# A minibinder for an AbiEii/AbiGii family nucleotidyl transferase

The target is a nucleotidyl transferase of the AbiEii/AbiGii toxin family, from an unclassified Caldicellulosiruptor. The sequence used here may be a single domain of the protein.

Target sequence: MLSELFNKALLILDCAKIPEEEWTFGGGTALSLYFHHRESKDIDIFLTEAQYLPFLSPRLNEVAREIVDDYTEASNFVKLRFPEGEIDFVVAPYLTKDYCQIMEINGRKVRLETPEEIIVKKLFYRAENLKIRDIVDITIVYRERKNQVKTIFFIDLSKN

The site is a largely helical surface, with a stretch of aliphatic and aromatic side chains bordered by charged residues and loops. The binder has 63 residues and is rich in phenylalanine.

Starting binder sequence: DDDDDDEDFRERRKRKFRKFFRLFEEFDNAESIEEIAEIFQKNAPTLGLKNFSVDAFFKLFDR

Predicted starting complex, target first:
């Protein structure tokens, strides 16, 4: 079940006039849409263009300013903190070839990251600091998408 | 300097992927989620999991 927090993220992205093709929905909550394997409330939005980030901050985004006052801002992310969870806007490259699929959520076409992209990001960026929920996510994706996961890792290890 | 950063990034990615690829090979022999959790516990030092427990792992499943 997708929380109201995702709807807040959509309003913030719309206020910033960021087109749907410029961001993806990822992280544990996006993964739970595939497998329903655990509770997940945080919203992780990924972009490749750093110039979008200032317009997602309460400093410049009127929607965010109205609904949140606890936030952290850095060169590659904006994190908004709500009682029900966090919205994280993160600038990072996509790590797999076919990294997302279109899913209709609340009447919107959303670029939902694939399970493979989600766990490869966890493995690459958090390998020395994996949390237990990351381990749960990696486990379910390996069990459900074993061949796809093996193919990604095999191809990457084979490259020079 | 950018060339050095790119090579270091690719090599770090390869090392991380090798660790998880070998871990996945152990998963192929696991017949249950419990056995997978035990594989994570065995490999916890390599993965940086200082406080991993099988109980904590299962408490997150089904939540």
């Amino acid at each position: 079940m997708l929380s109201e927090l995702f709807n807040k993220a959509l309003l913030i992205l719309d206020c910033a006039k960021i087109p749907e093709e410029e961001w993806t929905f990822g992280g544990g909550t996006a993964l739970s849409l595939y497998f329903h394997h655990r509770e997940s409330k945080d919203i992780d939005i990924f972009l490749t263009e750093a110039q979008y980030l200032p317009f997602l901050s309460p400093r410049l985004n009127e929607v965010a300013r109205e609904i949140v006052d606890d936030y952290t801002e850095a060169s590659n992310f904006v994190k908004l903190r709500f009682p029900e969870g966090e919205i994280d806007f993160v600038v990072a490259p996509y790590l797999t070839k076919d990294y997302c699929q279109i899913m209709e959520i609340n009447g919107r076409k959303v670029r939902l990251e694939t399970p493979e992209e989600i766990i490869v990001k966890k493995l690459f960026y958090r390998a020395e600091n994996l949390k237990i929920r990351d381990i749960v996510d990696i486990t379910i994706v390996y069990r459900e998408r074993k061949n796809q996961v093996k193919t990604i890792f095999f191809i990457d290890l084979s490259k020079n | 300097d950018d060339d050095d950063d790119d090579e270091d990034f690719r090599e770090r990615r390869k090392r991380k992927f090798r660790k998880f690829f070998r871990l996945f090979e152990e998963f192929d022999n696991a017949e249950s989620i419990e056995e997978i959790a035990e594989i994570f516990q065995k490999n916890a030092p390599t993965l940086g999991l200082k406080n991993f427990s099988v109980d904590a792992f299962f408490k997150l499943f089904d939540r």

At the start, the binder's second helix lies against target residues that include F124, Y142, F153 and L157. Its later helices and loops cover the target's I135, V136 and T139.

Every structure and binding outcome here comes from computation, and none from measurement. Each design is made from the baseline, the best binder so far, and its mutations are carried forward only if predicted binding improves.

## 1. I33Q

Binder residue I33, in the third helix, only grazes the target's T139 and R143. Of the baseline and the I33Q variant, the better predicted binder is the baseline.

The variant cannot be placed on the target with confidence. Such light contacts do not explain the loss, although isoleucine may help support the binder's own fold.

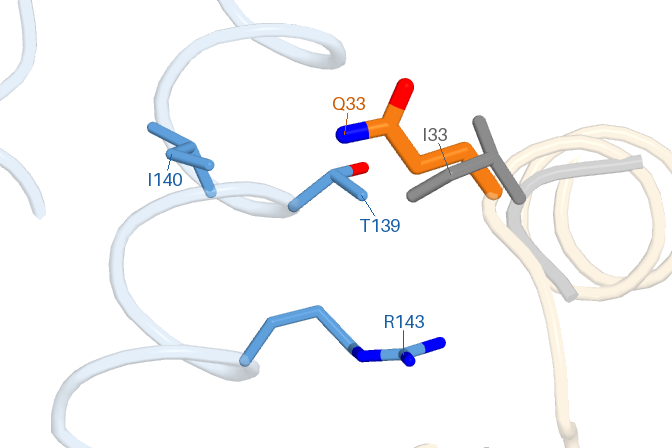
I33Q near target T139, I140 and R143, with the old side chain in gray, the new one in orange and target residues in blue. Here and below, any dashes link polar atoms that lie close in one sampled model; the discussion ignores those that don't recur across predictions.

## 2. R10A

The binder's R10, in the second helix, makes marginal contact with target N160. The R10A variant brings neither gain nor loss in predicted binding, and the baseline stands.

Alanine has no lasting contact with the target. The arginine's length and charge appear to contribute little here.

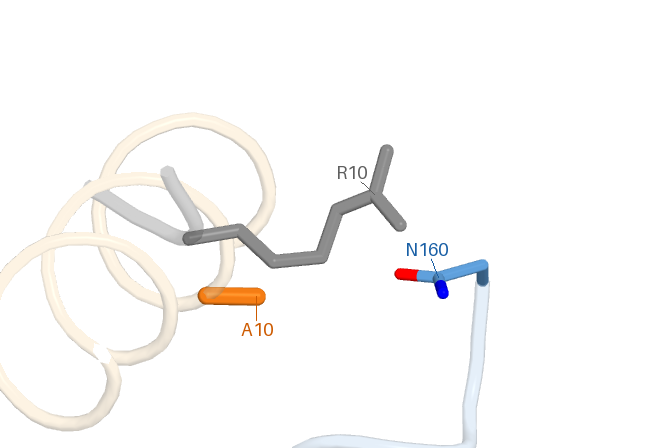
R10A beside the target's N160.

## 3. I36S

In the binder's third helix, I36 rests against target T139 and R143. When introduced into this binder, I36S leaves predicted binding about the same and is not adopted.

Serine forms a hydrogen bond to R143, as does the backbone of binder S32. These polar contacts may compensate for the lost packing.

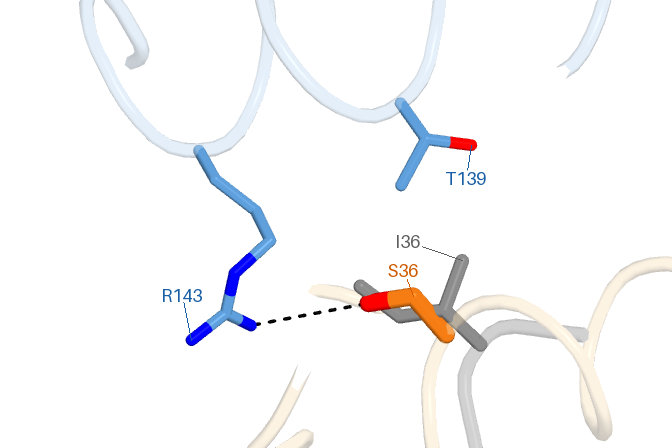
I36S with the target's T139 and R143.

## 4. G48N

G48 sits in a binder loop, just within reach of target E128. Between the baseline and the G48N variant, the prediction favors the variant, which becomes the new baseline.

Asparagine hydrogen-bonds to the backbone of E128, using an amide side chain that glycine lacks. This plausibly ties the two loops together. Contacts also shift elsewhere: binder F20 gains packing against target A127, while binder R13 loses its salt bridge to target D156.

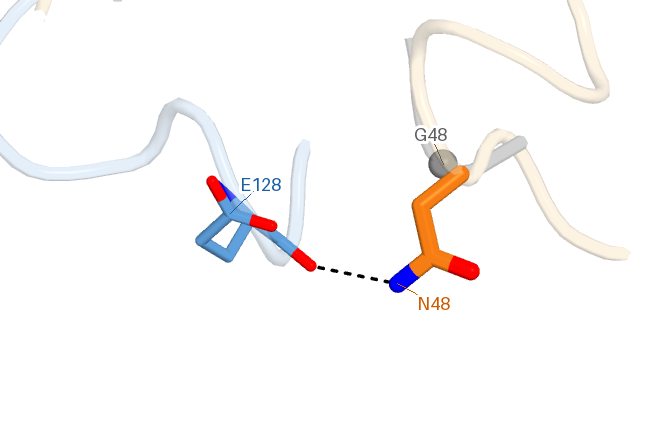
G48N beside the target's E128.

## 5. D62I

D62, in the binder's C-terminal tail, has no persistent contact with the target. The D62I variant is a keeper: it is predicted to bind better and takes over as the baseline.

Isoleucine lies against target H37, R38 and E39, and its backbone hydrogen-bonds to that of H37. The neighboring binder residue F61 also reaches H37. Polar side chains have nonpolar surfaces too, and isoleucine probably uses these while removing a negative charge near E39.

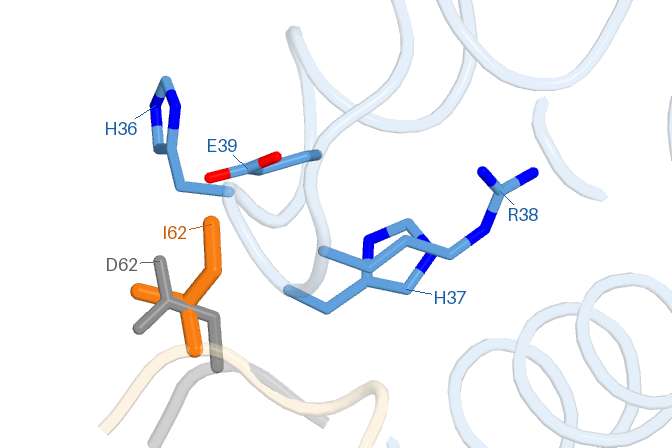
D62I along the target's H36, H37, R38 and E39.

## 6. F17K

The binder's F17, in the second helix, nestles among target V120, L123, F124, F153 and L157. Introducing F17K impairs predicted binding, so phenylalanine stays.

Lysine touches only target F124 and D156, and binder F9 loses its packing as well. The likely cause is that a slender, charged side chain cannot cover this hydrophobic patch as a broad ring does.

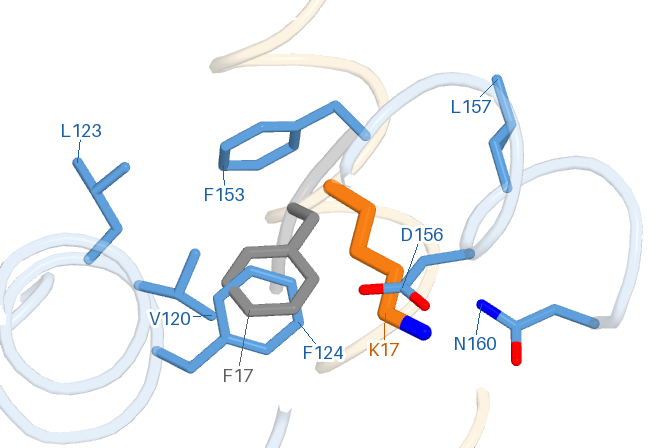
F17K among target residues including V120, L123, F124, F153, D156 and L157.

## 7. D6G/K16L

D6, in the binder's first helix, makes no regular target contact. K16, in the second, leans on target F124 and hydrogen-bonds to its backbone. Of the baseline and the D6G/K16L variant, the variant is expected to bind better, and both mutations are carried forward.

G6 remains out of contact, while L16 meets target F124 and A127. Binder R12 now supplies a hydrogen bond to the F124 backbone and a salt bridge to target E128. Leucine may suit the nonpolar surface while arginine takes over the polar role, but neither mutation is tested alone, so the credit cannot be assigned.

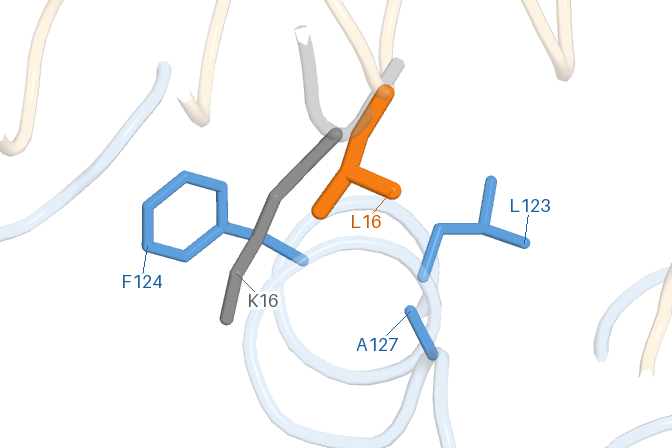
K16L with the target's L123, F124 and A127.

## 8. A56E

A56, in the binder's fourth helix, brushes target I132. The A56E variant is dropped, as its computed binding is weaker.

Glutamate brushes I132 in much the same way, so the contacts offer no explanation. One possibility is the cost of placing a charge beside a hydrophobic residue.

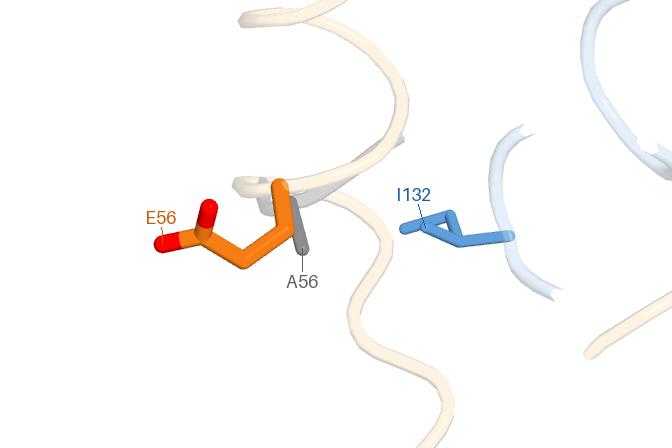
A56E beside the target's I132.

## 9. F40L

From the binder's third helix, F40 presses against target I135 and I138. In this binder, F40L improves predicted binding and joins the baseline.

Leucine retains only the I135 contact. Elsewhere, binder F17 regains target L123, and binder D28 gains packing against target Y142 and a salt bridge to K146. The smaller side chain may let the second helix settle more favorably, which would account for a gain despite reduced local contact.

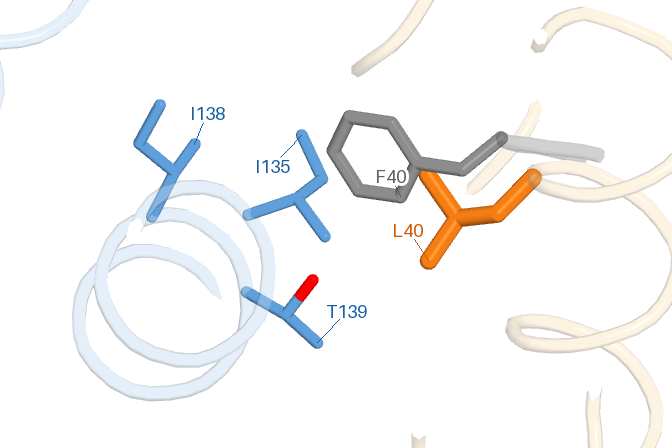
F40L with the target's I135, I138 and T139.

## 10. F20Y

F20, in the binder's second helix, contacts target L123, L130 and F153. Of the baseline and the F20Y variant, the baseline is by far the better predicted binder.

Tyrosine touches the same residues, so its partners alone do not explain the large loss. Its hydroxyl is probably costly to bury in such nonpolar surroundings. The salt bridge from binder R12 to target E128 also disappears.

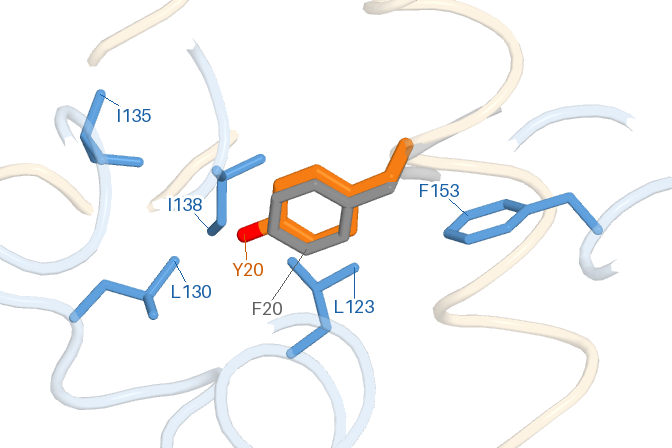
F20Y among the target's L123, L130, I135, I138 and F153.

## 11. L16W

The binder's L16 sits against target F124 and A127. The L16W variant is set aside because it is predicted to bind less well.

Tryptophan contacts A127 and E128 but leaves F124, and binder R12 loses both its packing and its hydrogen bond there. The bulky indole seems to disturb an arrangement that accommodates leucine.

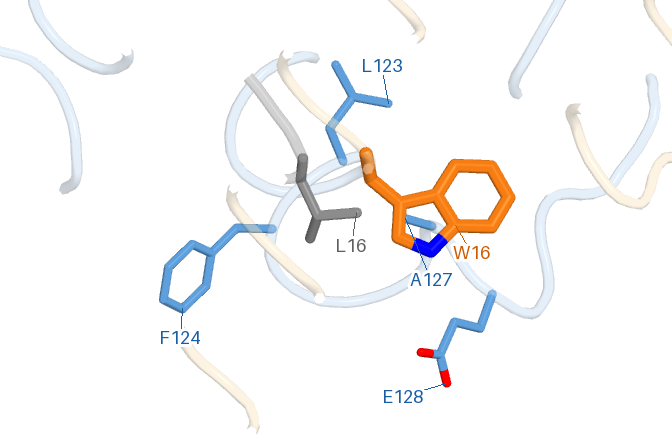
L16W with the target's L123, F124, A127 and E128.

## 12. F24M

Farther along the binder's second helix, F24 fits among target I138, Y142, V149 and F153. Introducing F24M severely impairs modelled binding, and the baseline is retained.

Methionine keeps Y142, V149 and F153 and gains a backbone hydrogen bond to Y142, but loses I138. Hydrophobic character alone appears insufficient: the pocket probably needs the breadth and rigidity of the ring.

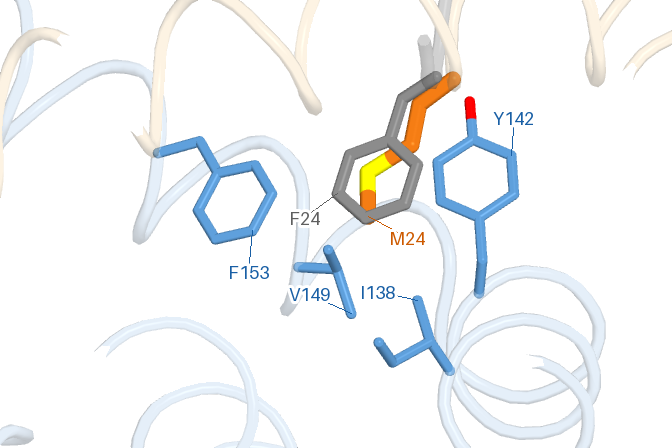
F24M among the target's I138, Y142, V149 and F153.

## 13. F9H

Near the start of the binder's second helix, F9 touches target L95 and F124. Between the baseline and the F9H variant, the better computed binder is the baseline.

Histidine holds F124 but loses L95, and binder R13 gives up its hydrogen bond to the L95 backbone. A smaller, more polar ring likely secures this end of the helix less well.

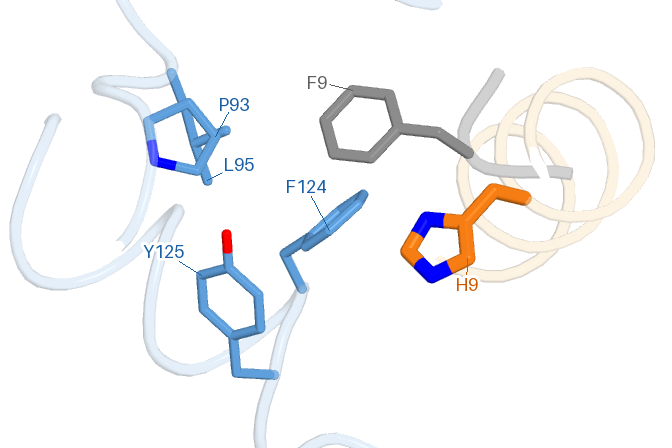
F9H with the target's P93, L95, F124 and Y125.

## 14. F57I

F57, in the binder's fourth helix, covers target V136 and T139. The F57I variant is discarded, with far worse predicted binding.

No reliable bound arrangement emerges, so the new contacts are unknown. Isoleucine is shorter and branches close to the backbone, and it may fail to replace the ring either at the interface or within the binder's core.

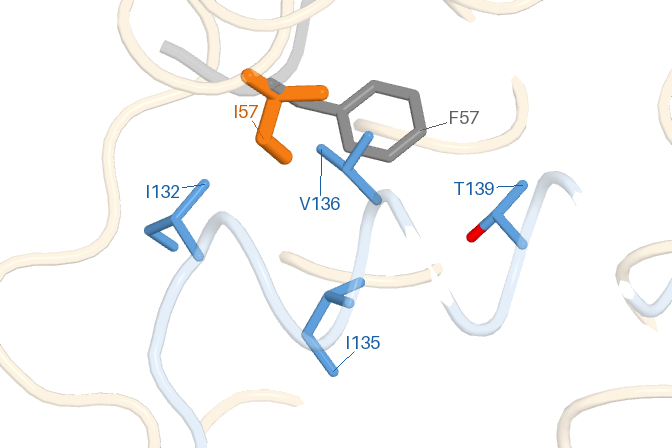
F57I near the target's I132, I135, V136 and T139.

## 15. F17A

In the current baseline, binder F17 contacts target V120, L123, F153, D156 and L157. When introduced here, F17A greatly weakens predicted binding and is rejected.

Alanine reaches only L157. Binder R13 also loses its salt bridge to D156, and binder F21 loses contact with F153. Together with F17K, this suggests that the position needs both bulk and nonpolar character.

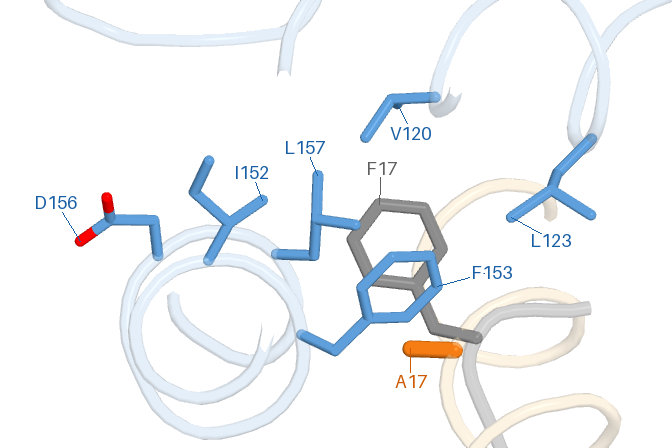
F17A among the target's V120, L123, I152, F153, D156 and L157.

## 16. F21V

The binder's F21, a helical turn beyond F17, rests on target F153 and L157. Of the baseline and the F21V variant, the baseline is expected to bind better.

Valine keeps F153 and picks up target F154 while losing L157. Its shorter reach and lower preference for helices may both contribute to the loss.

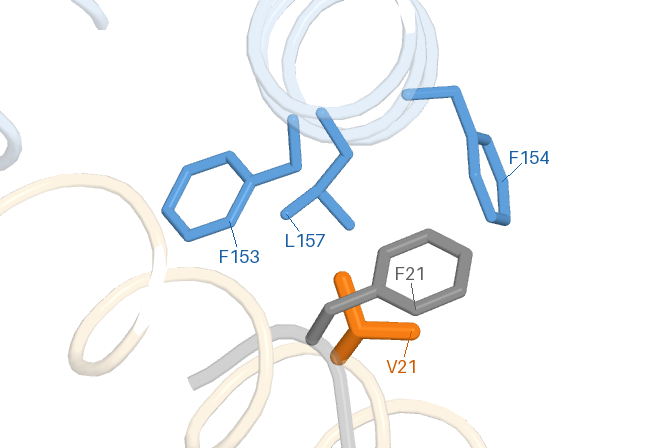
F21V with the target's F153, F154 and L157.

## 17. L49F

L49, in a binder loop, lies against target L130 and I135. The L49F variant is one to drop, as it is predicted to bind far worse.

Phenylalanine has the same partners, but adjacent binder N48 loses a hydrogen bond to the backbone of target A127, and binder F20 loses target F153. The larger ring may crowd its surroundings and displace the loop.

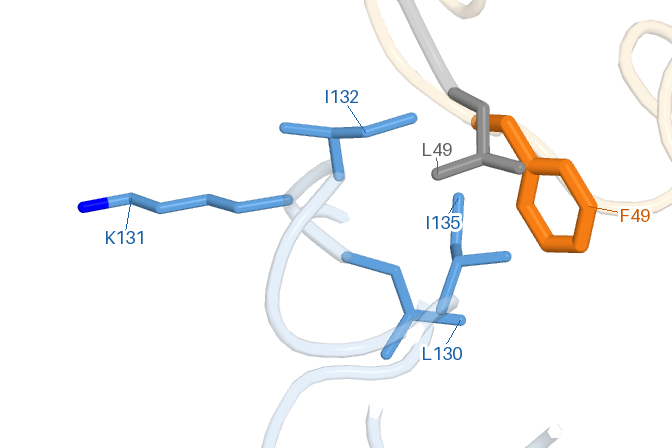
L49F with the target's L130, K131, I132 and I135.

## The best design

The best design carries D6G/K16L/F40L/G48N/D62I. It is predicted to bind far better than the starting binder, and its interface is modelled with confidence.

Final binder sequence: DDDDDGEDFRERRKRLFRKFFRLFEEFDNAESIEEIAEILQKNAPTLNLKNFSVDAFFKLFIR

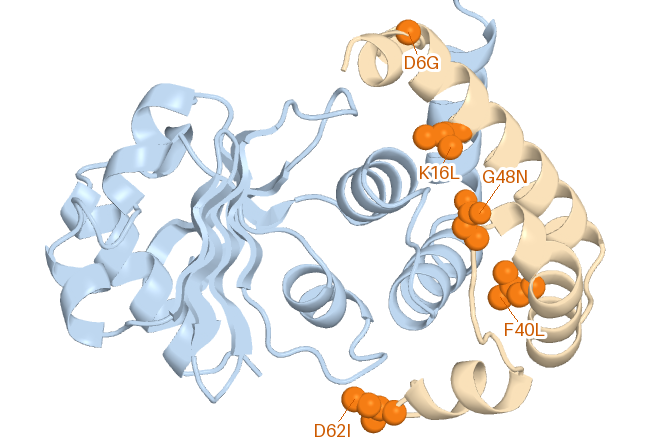
The whole final complex, with the target in pale blue, the binder in pale orange and side chains that differ from the start as orange spheres.

## What this target wants from a binder

The predictions favor a helix that presents a row of phenylalanines. Binder F17, F20 and F24 carry the center of the interface around target F153, supported by F21 and, near target L95, by F9. Binder F57 supplies another important ring over target V136 and T139.

At other positions, the favored side chain is aliphatic. Leucine fares better than phenylalanine at binder positions 40 and 49, both against target I135, and better than tryptophan at 16. Isoleucine is preferred to glutamine at 33, and to aspartate at 62, where the tail meets the target's H37–E39 loop.

Polar groups appear best placed at the margins, where they have partners. In the final model, binder N48 hydrogen-bonds to the backbone of target A127. Salt bridges join binder R12 to target E128, R13 to D156, and D28 to K146 and K150, although none is tested directly. Binder positions 10 and 36 tolerate alanine and serine, respectively.

The predictions disfavor replacing the key rings with smaller or more flexible side chains, placing lysine at binder position 17 or glutamate at 56, adding a hydroxyl at 20, and enlarging leucines that already fit.